# Side-chain requirements of a nanobody against a Solimonas porin

## The starting design

The starting design was a nanobody modelled with its CDR3 alongside a strand of the target, a porin family protein from Solimonas. All structures and binding effects described here were predicted by computation, and none was measured experimentally. Residues are numbered sequentially along each chain, without an antibody numbering scheme.

Target sequence: MMMRGGAACGAVMLLCAAPAHVARAQSPQPANAVPYQRYGLVVEGAAEFGGDEVARVYFDDNSTQSVRAGQGLSAGVGFYMRPEQDVSIRTTIGFKYVTTKASNADIHLSRVPINLIASYHFDNGVRLGGGGIWQTGIKFHGGGLGPNVDFDNSLGYTLEVGWRWIVASYTGMDYKDEFGGKYKADSYGIRLIGEF

Starting nanobody: QVQLVESGGGSVQPGESLRLSCQASGRSISDFSMAWYRQAPGKQRELVARINYDGSTEYGDSAWGRFTISRDNTRNTVYLQMTSLNVEDTAVYYCNGVIFRRGPPLIGKEYWGRGTQVTVSS

Folding the sequences together gives this model.
């Protein structure tokens, strides 16, 4: 149940059911307790690397450039909630983009990632997180030089470890193009997470 | 073996017209996205005009309204008709072609010609 659609579905069911005390977090606070912010906005950005080549370009000087399925820079916005002081759940939507350095081409891969991540926050600032990622609008643009290629929506998982506002991440997922071609879109990277 | 050869460059006076030609060998130009670029001394190479993969055309800011790209598949040649030339158009003009083959992964191959000099001076 925890892999592909089934695993994400199971994890989502657990998250949807788990924080009954989030609904009950409206209880009176102790007189000397310091309240914590239970929900708010998220802004995040990431740089990621990895995955299979979607496209490779050979130049006249024998150099090459490629665009990889896991590769890209992303930015996103969303919401978080804290059912406990040391537990957070965030959901974000963003845009992920990678292009070649070819001087005469606007060749790029773009997609819309949607994340749902649960995280545990230790007192020293360390954080561990994991959850699901859904990517839609996955498109390779040939920039007029070549064909455009659409990909199926893709579901995967993400793991995070880091400190306060910065995490190292790993994402496991696959892409399938509209012609049946399959690509590993696994990635690793650094993510910056701003909570407000 | 694909080769792109430019011709038609030369010296002209401001306000005059010039037509550049790029003849391909080894492959039909109907298989390519074809373009003209230019590079003035000490400047970056910039797009002048392109016939996109889908047959549509694009023009760089400096070329808009003055230059026209076209192709003749029977002669395997791409043309750049330049009108209303000025001294800022002085540059080496390069022919460029790109072809992609379906994958996974998609494989692109870029080809350049050697360039032809265009000089606009009074």
């Amino acid at each position: 149940m925890m892999m592909r659609g089934g695993a994400a579905c199971g994890a989502v069911m657990l998250l949807c059911a788990a924080p009954a005390h989030v609904a009950r977090a409206q209880s009176p606070q102790p007189a000397n307790a310091v309240p914590y912010q239970r929900y708010g906005l998220v802004v995040e950005g990431a740089a990621e690397f990895g995955g299979d080549e979607v496209a490779r370009v050979y130049f006249d000087d024998n150099s090459t450039q490629s665009v990889r399925a896991g590769q890209g820079l992303s930015a996103g916005v969303g919401f978080y909630m804290r059912p406990e002081q040391d537990v957070s759940i965030r959901t974000t939507i963003g845009f992920k983009y990678v292009t070649t350095k070819a001087s005469n081409a606007d060749i790029h891969l773009s997609r819309v990632p949607i994340n749902l991540i649960a995280s545990y926050h230790f007192d020293n600032g360390v954080r561990l997180g994991g959850g699901g990622i859904w990517q839609t609008g996955i498109k390779f643009h040939g920039g007029g030089l070549g064909p455009n290629v659409d990909f199926d929506n893709s579901l995967g998982y993400t793991l995070e470890v880091g400190w306060r506002w910065i995490v190292a991440s790993y994402t496991g997922m696959d892409y399938k193009d509209e012609f049946g071609g399959k690509y590993k879109a696994d990635s690793y990277g650094i993510r910056l997470i701003g909570e407000f | 073996q694909v080769q792109l050869v430019e011709s038609g460059g030369g010296s002209v006076q401001p306000g005059e017209s010039l037509r550049l030609s790029c003849q391909a060998s080894g492959r039909s130009i109907s298989d390519f996205s074809m373009a003209w670029y230019r590079q003035a001394p000490g400047k970056q190479r910039e797009l002048v005009a392109r016939i996109n993969y889908d047959g549509s055309t694009e023009y760089g800011d400096s070329a808009w309204g003055r230059f026209t790209i076209s192709r003749d598949n029977t002669r395997n040649t791409v043309y750049l008709q330049m009108t209303s030339l000025n001294v800022e158009d002085t540059a080496v003009y390069y022919c460029n072609g790109v072809i992609f083959r379906r994958g996974p992964p998609l494989i692109g191959k870029e080809y350049w010609g050697r360039g032809t000099q265009v000089t606009v001076s009074s």

Binder residues L106, G108 and E110 made backbone hydrogen bonds with target V54, R56 and Y58, in the manner of paired β-strands. Nearby, binder S33, R50, V98 and F100 surrounded L145 in a glycine-rich target loop. Binder N52 touched G144 of that loop, and binder Y53 formed a backbone hydrogen bond with it. Each candidate was made from the best design so far, termed the template, and compared with it.

## The paired strand and the glycine-rich loop

The first candidate combined N52R with P105G and was predicted to bind far worse. In the template, N52 had touched target G144, while P105 lay against target E53 and V54. The candidate could not be placed reliably, so its contacts were unknown. Arginine may have crowded the loop, or glycine may have loosened CDR3.

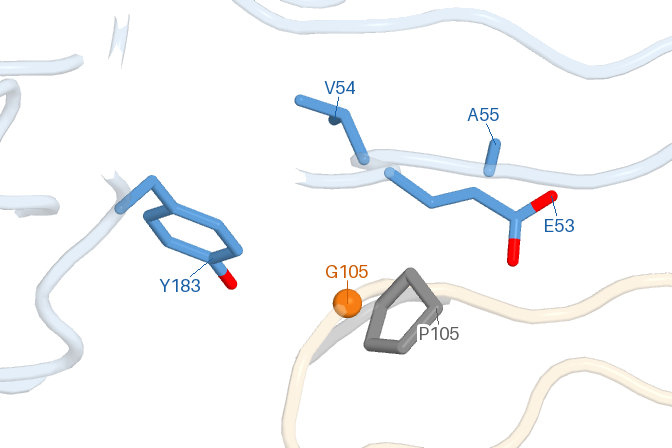
Binder edit P105G, with the old side chain in gray, the new residue in orange and target E53, V54, A55 and Y183 in blue. Dashes in these pictures mark polar contacts in a single prediction; some don't hold up in repeat predictions, and the text doesn't count them.

G108E was predicted to be strongly deleterious. The glycine had paired through its backbone with target R56 and Y58, and no dependable complex emerged with glutamate. A side chain here would probably point toward target V57, a nonpolar setting in which burying a charge is costly.

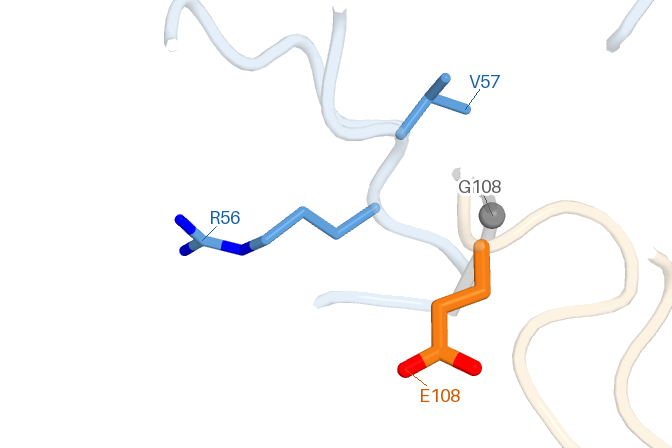
G108E laid onto the template's pose, beside target R56 and V57.

Together, N52D and F100Y were predicted to weaken binding greatly. F100 had rested against target V57, L145, G146 and P147, and N52 against G144, but the candidate's position was uncertain. Either a hydroxyl on that nonpolar surface or a carboxylate near the loop's carbonyls could have been responsible.

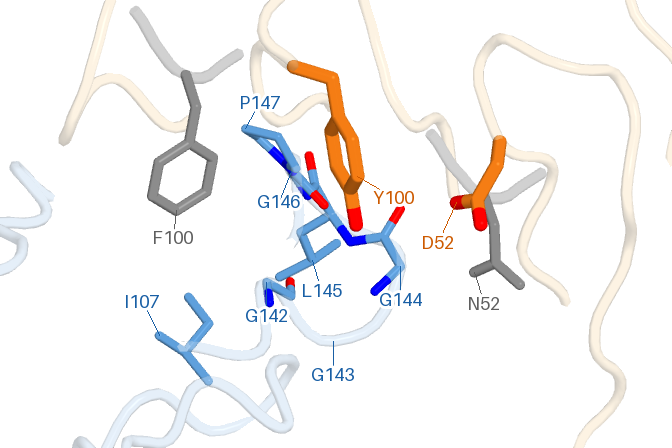
F100Y and N52D laid onto the template's pose, with target I107 and G142 through P147.

The candidate carrying S33N and N96G was predicted to bind much worse. S33 had contacted target L145, whereas N96 had no consistent partner, and the new model was too uncertain to interpret. Asparagine may have suited the leucine poorly, or glycine may have destabilized the base of CDR3.

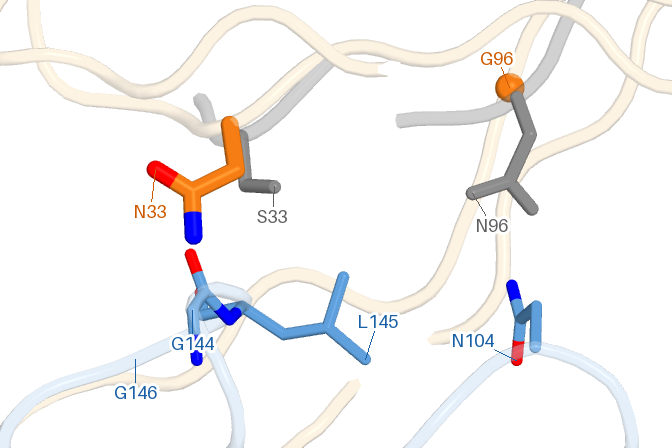
S33N and N96G laid onto the template's pose, near target N104, G144, L145 and G146.

Pairing S33Y with L106F was predicted to be beneficial, and both edits entered the template. Where serine had reached only target L145, Y33 spanned G144 through P147. F106 kept the backbone bonds to target V54 and R56 and the contact with A55, while exchanging F140 for V149 and F179. Binder R50 also gained target G144, and binder Y53 lost G146 and P147. The aromatic rings plausibly covered more surface, although neither edit could be credited alone.

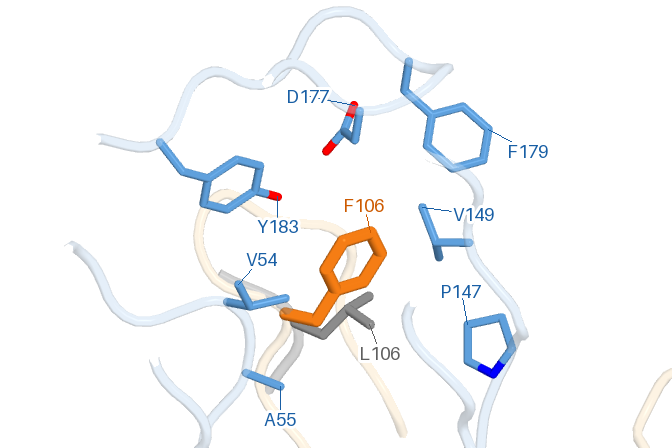
L106F among target V54, A55, V149, F179 and Y183.

Y33V was predicted to weaken binding sharply. The tyrosine had lain along target G144 through P147, and valine yielded no trustworthy arrangement. A short, branched side chain probably could not reproduce the ring's broad contact with exposed loop backbone.

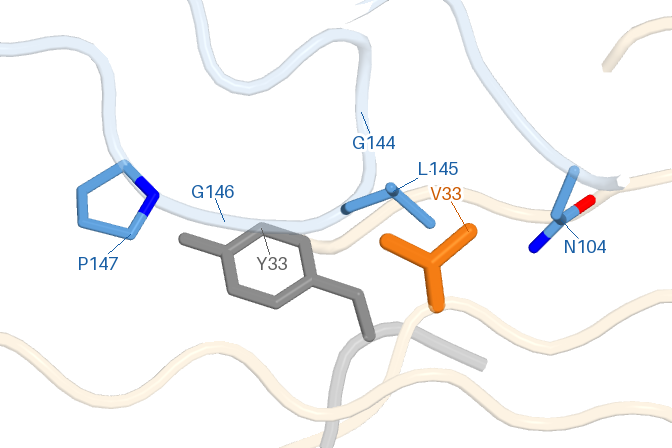
Y33V beside target N104 and G144 through P147.

The next candidate introduced P105T and G108T and was predicted to bind far worse. P105 had met target E53 and V54, and G108 had bonded to R56 and Y58, but the threonines could not be located with confidence. Losing proline's rigidity and placing a polar, branched group near target V57 were both possible causes.

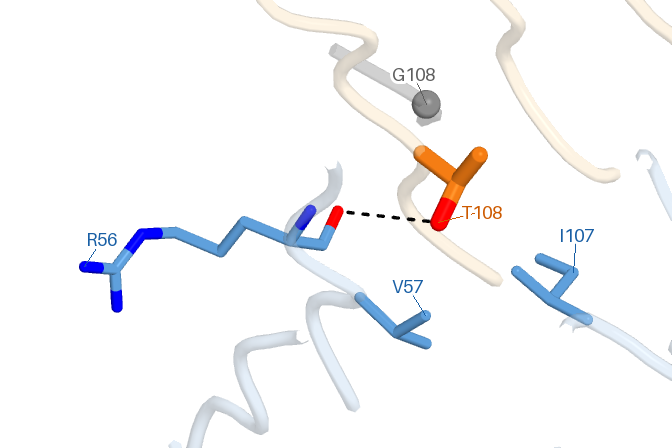
G108T with target R56, V57 and I107.

For F100I, the predicted effect was strongly deleterious. The template's ring had touched target V57, F140 and L145 through P147, linking strand and loop. No reliable complex was obtained with isoleucine, which may have lacked the reach and flat face to span them.

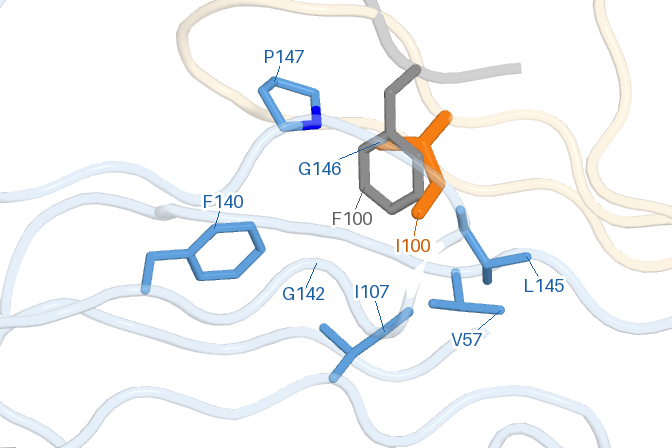
F100I among target V57, F140, L145, G146 and P147.

Combining the binder edits N52S and I107W was predicted to weaken binding severely. N52 had only grazed target G144 in this template, while binder I107 lay against target Y58. Tryptophan may have been too bulky there, but the placement was unresolved and a cost from serine could not be excluded.

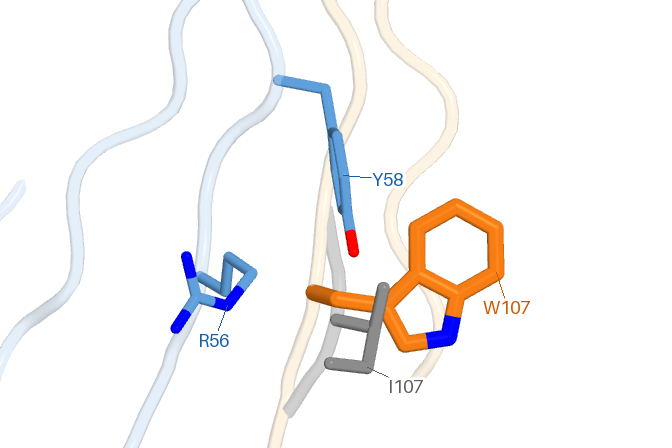
Binder edit I107W beside target R56 and Y58.

With F106V, the nanobody was predicted to bind much worse. F106 had bonded to the target strand and reached A55, V149 and F179, whereas the valine candidate had no well-defined position. Valine generally suits strands, so lost hydrophobic reach seemed the likelier explanation.

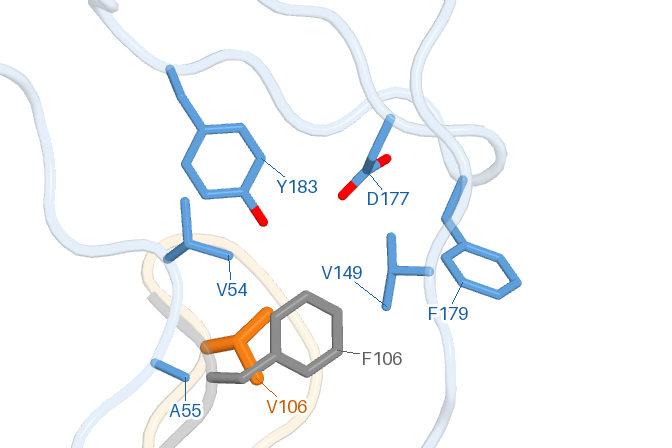
F106V with target V54, A55, V149 and F179.

G108F was predicted to strengthen binding greatly and was carried into the template. The backbone bonds to target R56 and Y58 persisted, and the new ring contacted target V57, I107, F140, L145 and G146. It apparently filled a hydrophobic space between strand and loop that glycine had left empty, which would also fit the poor results with glutamate and threonine.

The loop contacts shifted as well. Binder N52 regained target G144, and binder Y53 now had its backbone bond to G144 and a new contact with L145. Binder Y33, R50 and F100 lost target G146, G144 and L145, respectively.

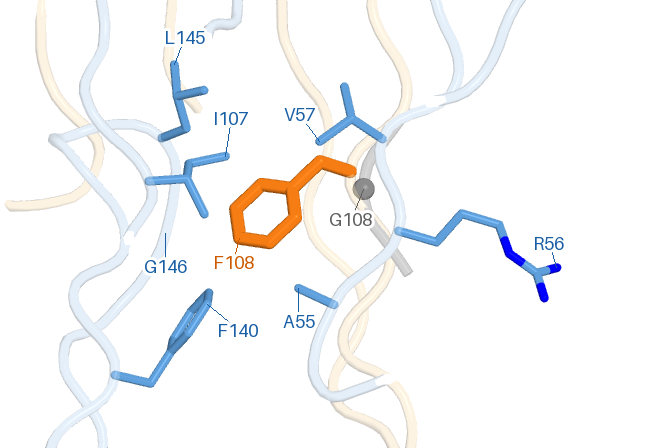
G108F among target V57, I107, F140, L145 and G146.

## CDR2 and the tip of CDR3

N52H was predicted to be deleterious. Asparagine had touched target G144, but histidine found no lasting partner. Neighbouring binder Y53 lost its bond to G144 and its contacts with L145 and G146, although binder Y33 and R50 recovered G146 and G144, respectively. The larger side chain may have displaced CDR2 from the loop.

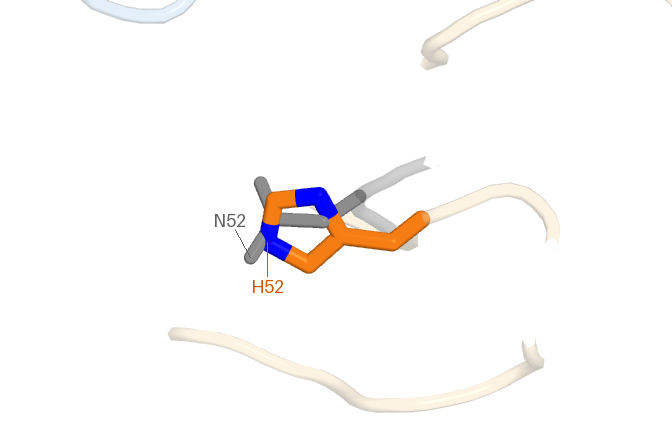
N52H with the template laid onto the candidate's pose and no target residue near enough to draw.

The Y53I candidate was predicted to bind worse. Tyrosine had bonded to target G144 and covered L145 through P147, while isoleucine made no persistent contact. Binder N52, F100 and W112 lost target G144, G146 and D60, respectively. Binder Y33 reached G146, and binder R50 touched and hydrogen-bonded to G144, apparently without compensating. The ring may therefore have held the CDR2 backbone in position.

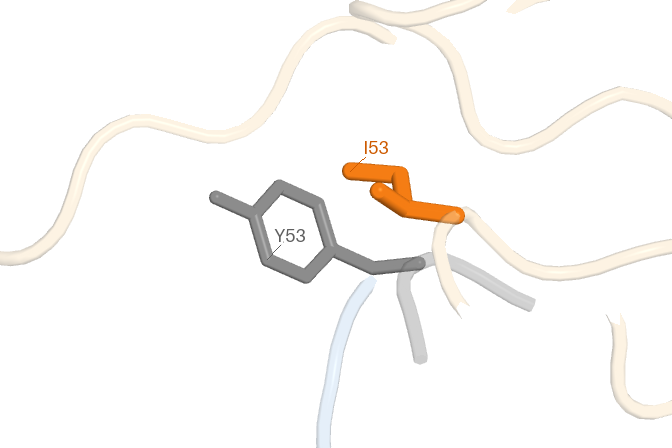
Y53I with the template laid onto the candidate's pose and no target residue within drawing distance.

P105R together with F106V was predicted to be highly deleterious. P105 had contacted target E53 and V54, and F106 had lain against V54, A55, F140 and V149. No credible complex remained to examine. Because F106V alone had been damaging in an earlier template, the result said little about arginine.

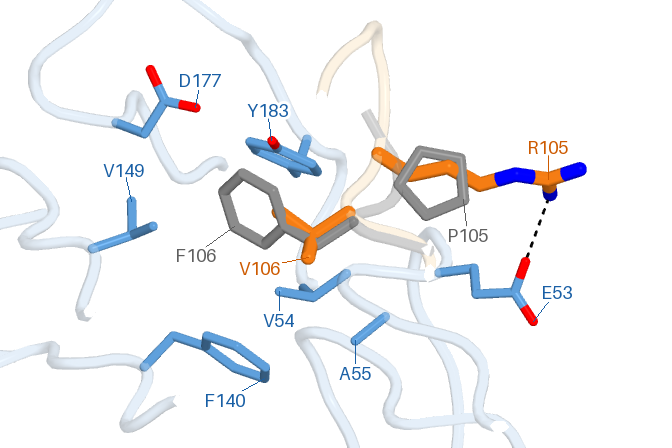
F106V and P105R near target E53, V54, A55, F140 and V149.

Y53H was predicted to weaken binding. Histidine kept neither tyrosine's backbone bond to target G144 nor its contacts with L145 through P147. Binder N52 also lost G144, while binder Y33 gained G146. A smaller, more polar ring thus seemed insufficient to hold CDR2 against the loop.

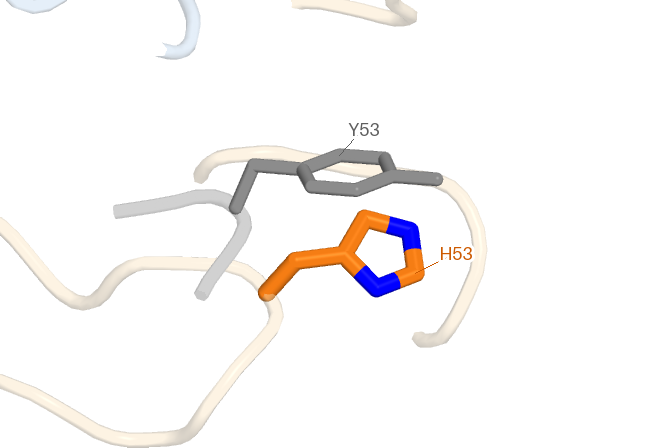
Y53H with the template laid onto the candidate's pose and no target residue close enough to show.

The R102W candidate was predicted to bind worse. Arginine had touched target F179. Tryptophan retained that contact and added P147, and binder P105 gained target A55. These contacts did not explain the outcome.

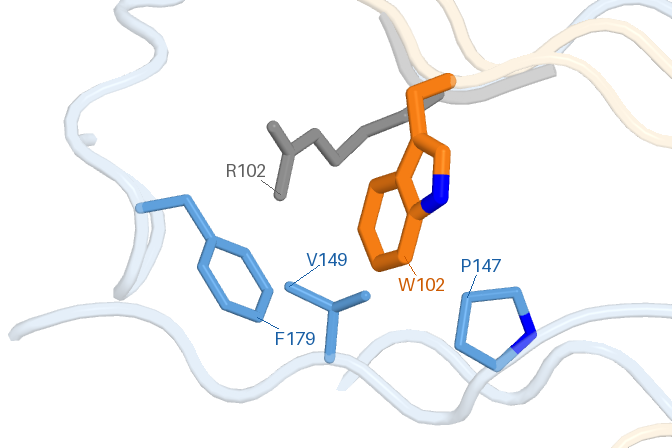
R102W beside target P147, V149 and F179.

## The complete interface

The best design carried S33Y, L106F and G108F and was predicted to bind far better than the starting nanobody.

Final nanobody: QVQLVESGGGSVQPGESLRLSCQASGRSISDFYMAWYRQAPGKQRELVARINYDGSTEYGDSAWGRFTISRDNTRNTVYLQMTSLNVEDTAVYYCNGVIFRRGPPFIFKEYWGRGTQVTVSS

Its confidently modelled interface also included polar contacts. Binder Y37, N96 and E110 hydrogen-bonded to target S103, binder Y37 and R50 to target N104, and binder W112 to target D60.

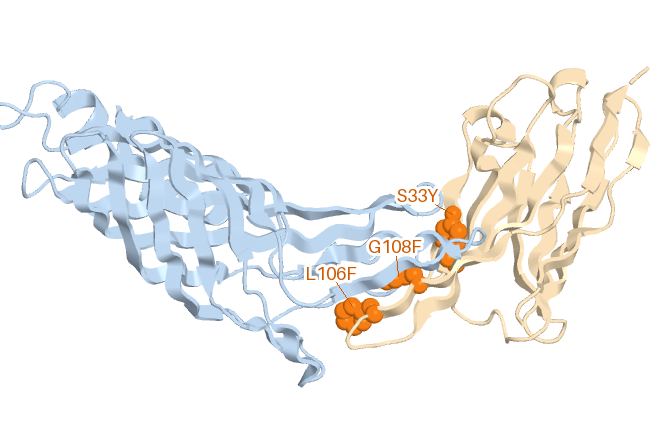
The final complex, with the target in pale blue, the binder in pale orange and the S33Y, L106F and G108F side chains as orange spheres.

The predictions favored a binder that paired its backbone at positions 106, 108 and 110 with target V54, R56 and Y58 and filled the adjoining hydrophobic surface with aromatic rings. Phenylalanine at 108 gave the clearest gain, and phenylalanine was also preferred at 100 and 106. Against the target's glycine-rich loop, the favored binder residues were tyrosine at 33 and 53 and a compact asparagine at 52.

The predictions disfavored β-branched replacements for the rings at 33, 53, 100 and 106, as well as glutamate at 108, histidine at 52 or 53, and tryptophan at 102. Retaining binder N96, P105 and I107 was the cautious choice, since each had been changed only alongside another edit.